# A minibinder against a Lokiarchaeota thioredoxin-domain protein

The starting design is a 66-residue minibinder that lays its sixth strand against a thioredoxin domain-containing protein from Candidatus Lokiarchaeota. Every structure and outcome here comes from computation, not from an assay.

Target: MVKEITEDELDEYIKTKKIVIADFSAVWCGPCKTLGKILEEKVVPKLENRDDIALVKIDIDKNRGIAEGLQIMSVPTMMFFYKGQRIVFQGENGQNEDRIVGFSPNIDQVIFSLIEQLEKTPEED

Starting design: QPREGWRPLTFAGLDIEVDFERAEAVLVDPDRPERVRLEREGPHFLLTVRHADGTESVHVLLNRRQ

Backbone hydrogen bonds join binder Val58, Val60 and Leu62 to target Phe103, Val75 and Met73, respectively. At one end of this stretch, binder Leu62 nestles among target Trp28, Ile60, Met73 and Ser74. Binder His44 and Val60 also meet Trp28, while binder Leu46, Val58 and Val60 cover target Pro31. At the other end, binder Ser57 hydrogen-bonds to target Ser104 and binder Thr55 rests on target Pro105. Binder Phe11 lies over target Val101 and Gly102.

Each trial mutates the template, meaning the best design so far, and is compared with it.

## The loop after strand 6

Trial 1 combines E41R and L62F, and binding to the target probably deteriorates. In the template, binder Glu41 on strand 4 only grazes target Trp28, whereas the loop residue Leu62 is surrounded by target side chains. The variant cannot be placed reliably. Phenylalanine may be too bulky for the leucine's site, but the charge reversal at position 41 could also be responsible.

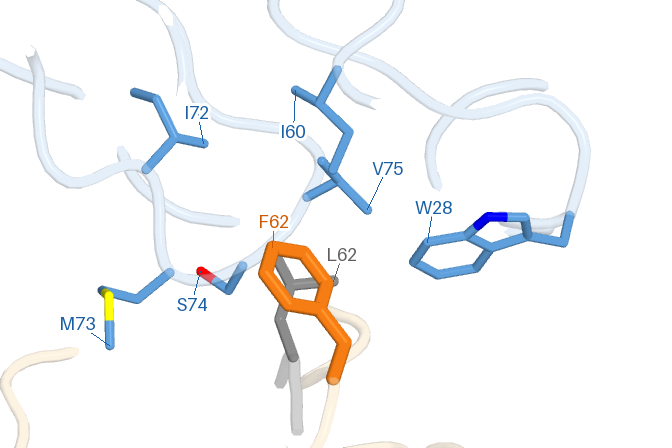
L62F is shown with target Trp28, Ile60, Ile72, Met73, Ser74 and Val75, with the old side chain in gray, the new one in orange and the target's residues in blue. Each close-up shows one of several predicted models, with close polar atoms joined by dashes; only those that persist from model to model count as bonds in the text.

Trial 2 pairs A12G with R64Y, and the expected effect on affinity is detrimental. Binder Ala12, in a loop, has no lasting contact with the target. Binder Arg64 hydrogen-bonds to the backbone of target Ile72 and leans on Met73. The variant's binding mode is uncertain, so a more flexible loop at glycine and a poorly fitting tyrosine both remain possible causes.

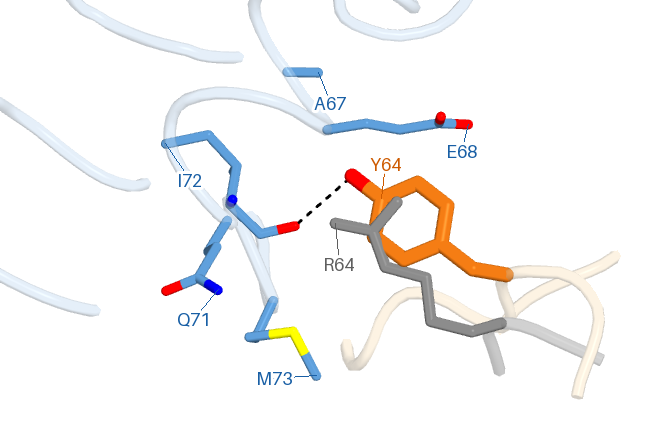
R64Y is shown near target Ala67, Glu68, Gln71, Ile72 and Met73.

Trial 3 makes R64F alone, and the variant is predicted to perform worse than the template. Again no dependable pose emerges. A flexible, charged side chain beside target Ile72 and Met73 becomes a rigid ring, and together with the tyrosine result this suggests that aromatic bulk suits binder position 64 poorly.

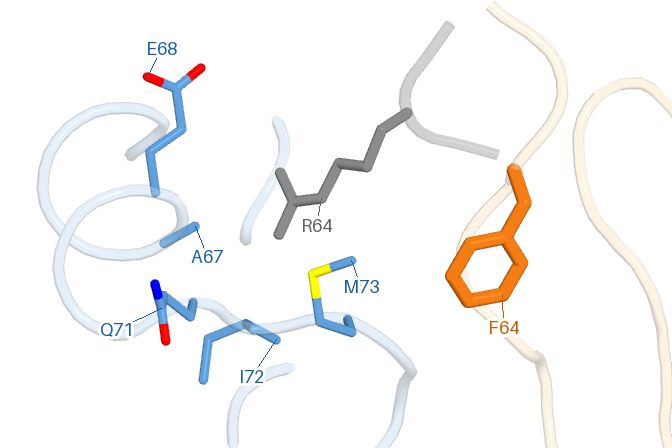
R64F, laid onto the earlier design's pose, is shown near target Ala67, Glu68, Gln71, Ile72 and Met73.

## Along strand 6 and around Trp28

Trial 4 is E56D, and predicted affinity stays about the same. Binder residue 56, on strand 6, only skims target Phe103, Ser104 and Pro105 in both designs. Shortening the side chain keeps its charge and costs no close contact. The template retains glutamate.

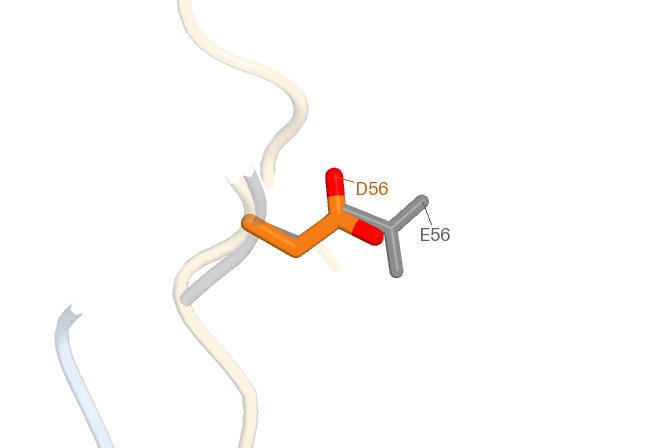
E56D is shown, with no target residue close enough to be drawn.

Trial 5 introduces V60W, which shows poorer predicted binding. Binder Val60 fits against target Trp28 and Pro31 while its backbone pairs with Val75. With tryptophan, the complex has no well-defined arrangement. Valine is compact and favors strands, and a large indole plausibly leaves too little room for the backbones to meet.

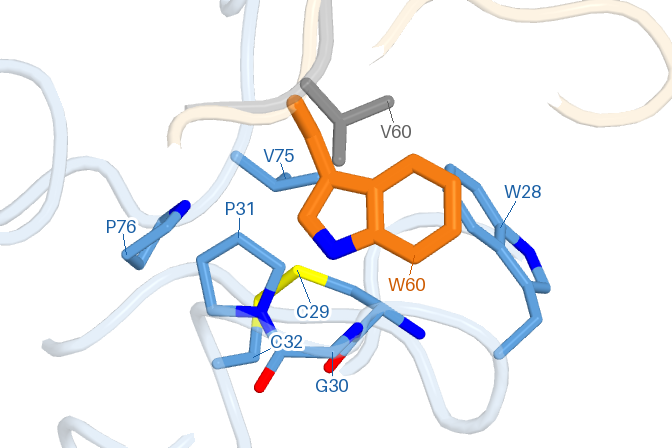
V60W, laid onto the earlier design's pose, is shown with target Trp28, Cys29, Gly30, Pro31, Cys32, Val75 and Pro76.

For H59M, in trial 6, binding probably improves. Binder His59, on strand 6, hydrogen-bonds to target Ser74 and touches Ser74, Val101 and Gly102. Methionine gives up Ser74 but keeps the other two, and neighboring binder Val60 now also presses against target Val75. A flexible, nonpolar side chain may suit the Val101 surface and let the strand settle closer, outweighing the lost hydrogen bond. H59M enters the template.

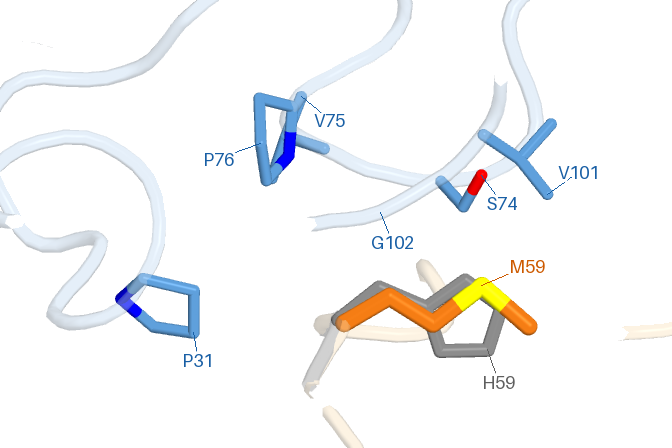
H59M is shown with target Pro31, Ser74, Val75, Pro76, Val101 and Gly102.

Trial 7 is L62S, and the expected effect on affinity is strongly detrimental. Binder Leu62 supplies nonpolar contact with target Trp28, Ile60 and Met73, and the serine variant has no trustworthy placement. A small polar side chain would leave much of that hydrophobic site uncovered, which likely explains the size of the loss.

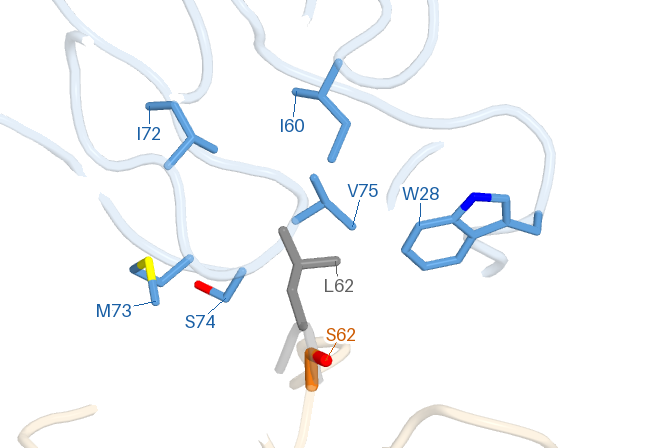
L62S is shown with target Trp28, Ile60, Ile72, Met73, Ser74 and Val75.

Trial 8 makes E56K, and this variant is predicted to outperform the template. Like the glutamate, the binder's lysine only brushes target Phe103, Ser104 and Pro105. The charge reverses without any new interaction, so the contacts do not explain the gain. Lys56 joins Met59 in the template.

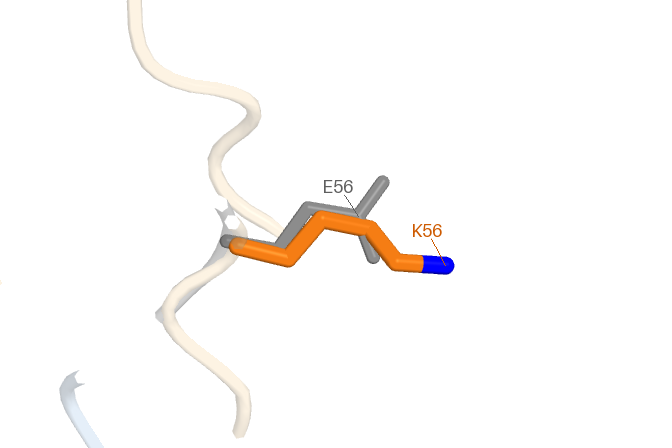
E56K is shown, with no target residue close enough to be drawn.

With H44Q, in trial 9, predicted affinity goes down. Binder residue 44, on strand 5, lies against target Trp28 before and after, and binder Leu62 even adds a contact with target Ile72. Histidine's flat ring may match the indole better than a flexible amide does, although the contacts alone do not show this. His44 stays.

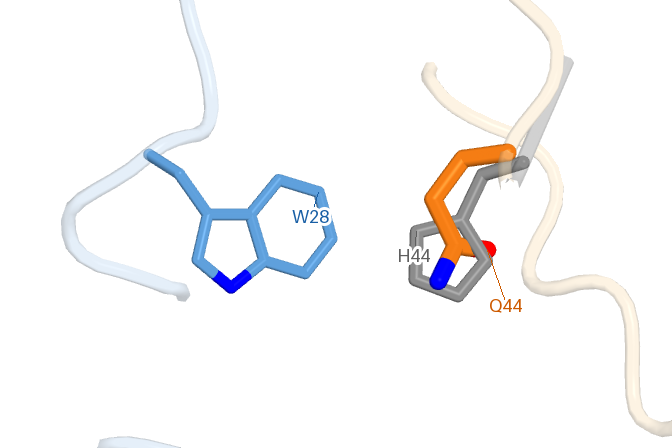
H44Q is shown beside target Trp28.

Trial 10 introduces V58Q, which shows better predicted binding. On strand 6, the binder's glutamine keeps the valine's contact with target Pro31 and its backbone bond to Phe103, while binder Met59 loses touch with target Gly102. Glutamine's methylene groups can lie against a proline ring, which may be why a polar residue fits, but the improvement has no clear source in the contacts. V58Q is carried forward.

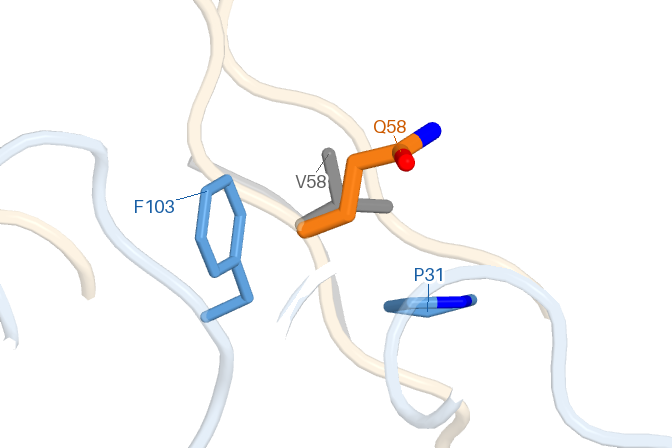
V58Q is shown with target Pro31 and Phe103.

## The Met73 side and the flanks of the interface

For L62R, in trial 11, binding probably deteriorates sharply. The binder's arginine keeps the backbone bond to target Met73 and still reaches Ile60, but no longer packs with Trp28, Met73 or Ser74. Binder Val60 also loses its packing with target Val75. A long, charged side chain seems unable to fill this nonpolar site, and the disturbance extends into the strand.

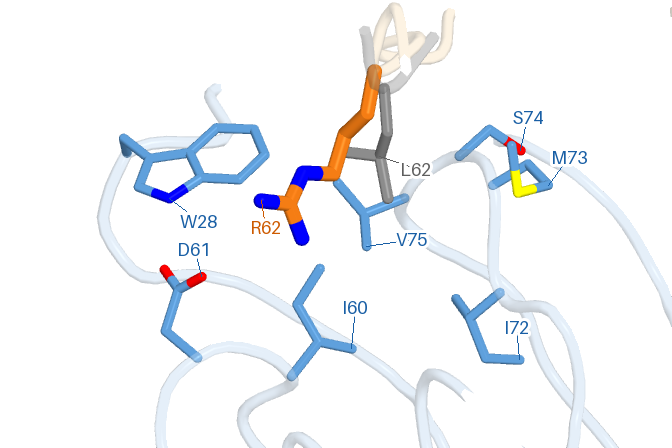
L62R is shown with target Trp28, Ile60, Asp61, Ile72, Met73, Ser74 and Val75.

Trial 12 combines K56E and R64P, and the expected effect on affinity is beneficial. Binder position 56 returns to glutamate, with the same faint contact with target Phe103 and Pro105 as the lysine. Binder Arg64 only grazes target Met73 in this template, and proline makes no persistent contact. The arginine evidently has little left to lose, and proline might stiffen the loop, but neither mutation can be credited separately. Both pass into the template.

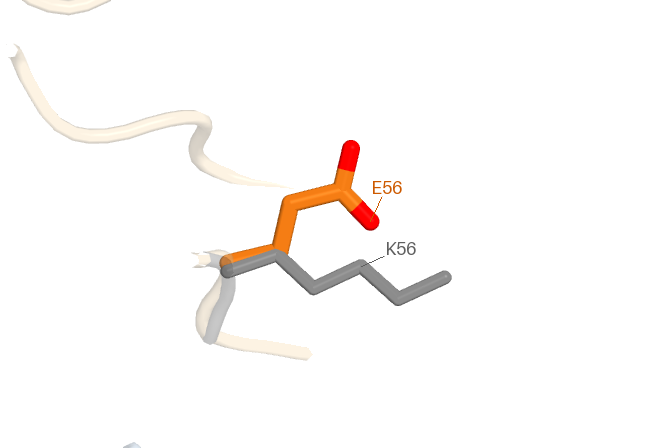
K56E is shown, with no target residue close enough to be drawn.

Trial 13 is L62V, and the variant is predicted to perform far worse than the template. The binder's valine holds on to target Met73 through both backbone and packing, but loses Trp28, Ile60 and Ser74. Binder Val60 again loses its packing with target Val75. Being nonpolar appears insufficient here: valine is one carbon shorter than leucine and branches closer to the backbone, so it probably cannot reach across the site.

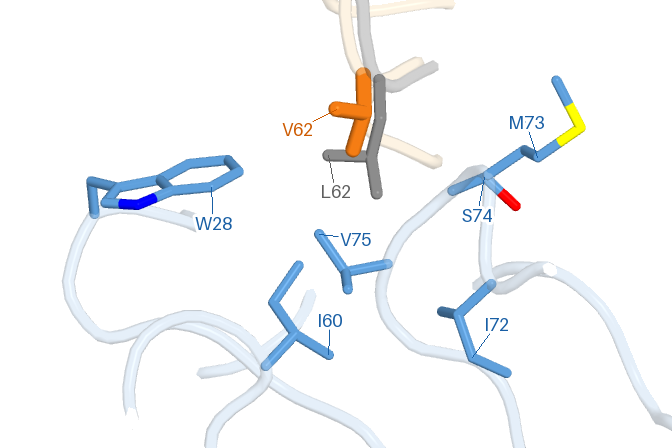
L62V is shown with target Trp28, Ile60, Ile72, Met73, Ser74 and Val75.

With L61I, in trial 14, predicted affinity is essentially unchanged. Either isomer at this strand 6 position has only marginal contact with target Met73 and Ser74, so branching seems to matter little. Binder Phe11 loses its contact with target Val101 at no evident cost. The template keeps Leu61.

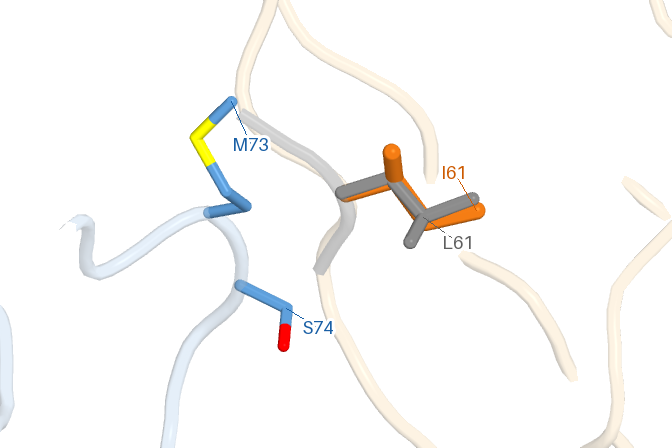
L61I is shown with target Met73 and Ser74.

Trial 15 makes E41D, and predicted binding holds about level. Binder Glu41 just reaches target Trp28, and the shorter aspartate has no consistent contact. That glancing touch apparently contributes little. Glu41 remains.

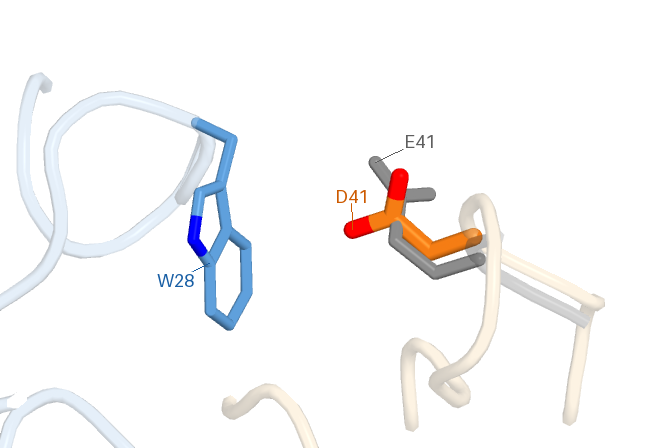
E41D is shown beside target Trp28.

Trial 16 pairs E56R with S57R, and binding probably weakens. Binder residue 56 remains peripheral to target Phe103 and Pro105. Binder Arg57 forms a salt bridge with target Glu92 and still touches Ser104, but the serine's hydrogen bond to Ser104 is gone, as is the packing of binder Val60 with target Val75. An exposed salt bridge may not repay a less snug strand, though the two mutations cannot be told apart. Neither is kept.

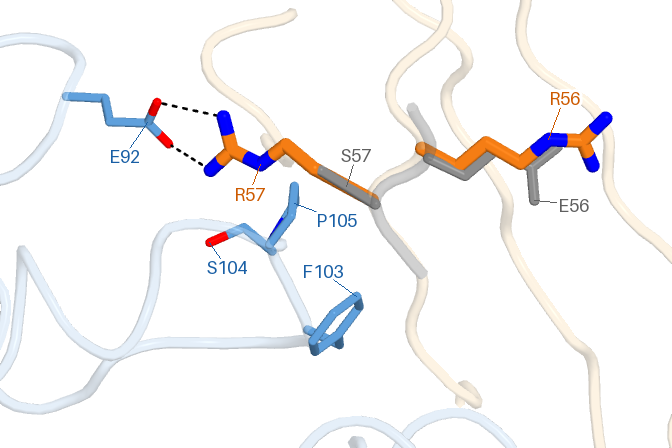
S57R and E56R are shown with target Glu92, Phe103, Ser104 and Pro105.

## The whole interface

The best design overall comes from trial 12 and differs from the start by V58Q, H59M and R64P. It is predicted to bind far better than the starting design, with a confidently modelled interface.

Final design: QPREGWRPLTFAGLDIEVDFERAEAVLVDPDRPERVRLEREGPHFLLTVRHADGTESQMVLLNPRQ

The backbone pairing is preserved. At the edges, the backbones of binder Gly13 and Gln66 hydrogen-bond to target Glu92 and Arg64, respectively, and binder His51 joins Thr55 on target Pro105.

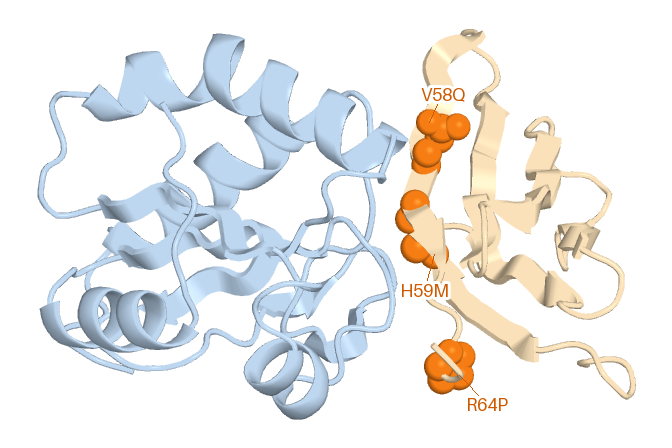
The whole final complex is shown with the target in pale blue, the binder in pale orange and the side chains that differ from the start as orange spheres.

## What this target wants from a binder

The predictions favor a backbone that pairs with target Phe103, Val75 and Met73 through binder positions 58, 60 and 62. Position 62 is the most demanding: it needs a nonpolar side chain with leucine's reach to cover target Trp28, Ile60 and Met73. Around it, they favor compact valine at 60, histidine at 44 against target Trp28, flexible methionine at 59 against target Val101, and glutamine over valine at 58 beside target Pro31. Serine at 57, bonded to target Ser104, and proline at 64 belong to the best design, though neither position's preference for them is tested in isolation.

Binder positions 41, 56 and 61 are peripheral and accept conservative swaps, with no simple charge rule at 56. The predictions argue against serine, valine or arginine at 62, tryptophan at 60, glutamine at 44 and aromatic rings at 64. They also suggest that a new polar contact is a poor trade when close packing along the strand is lost.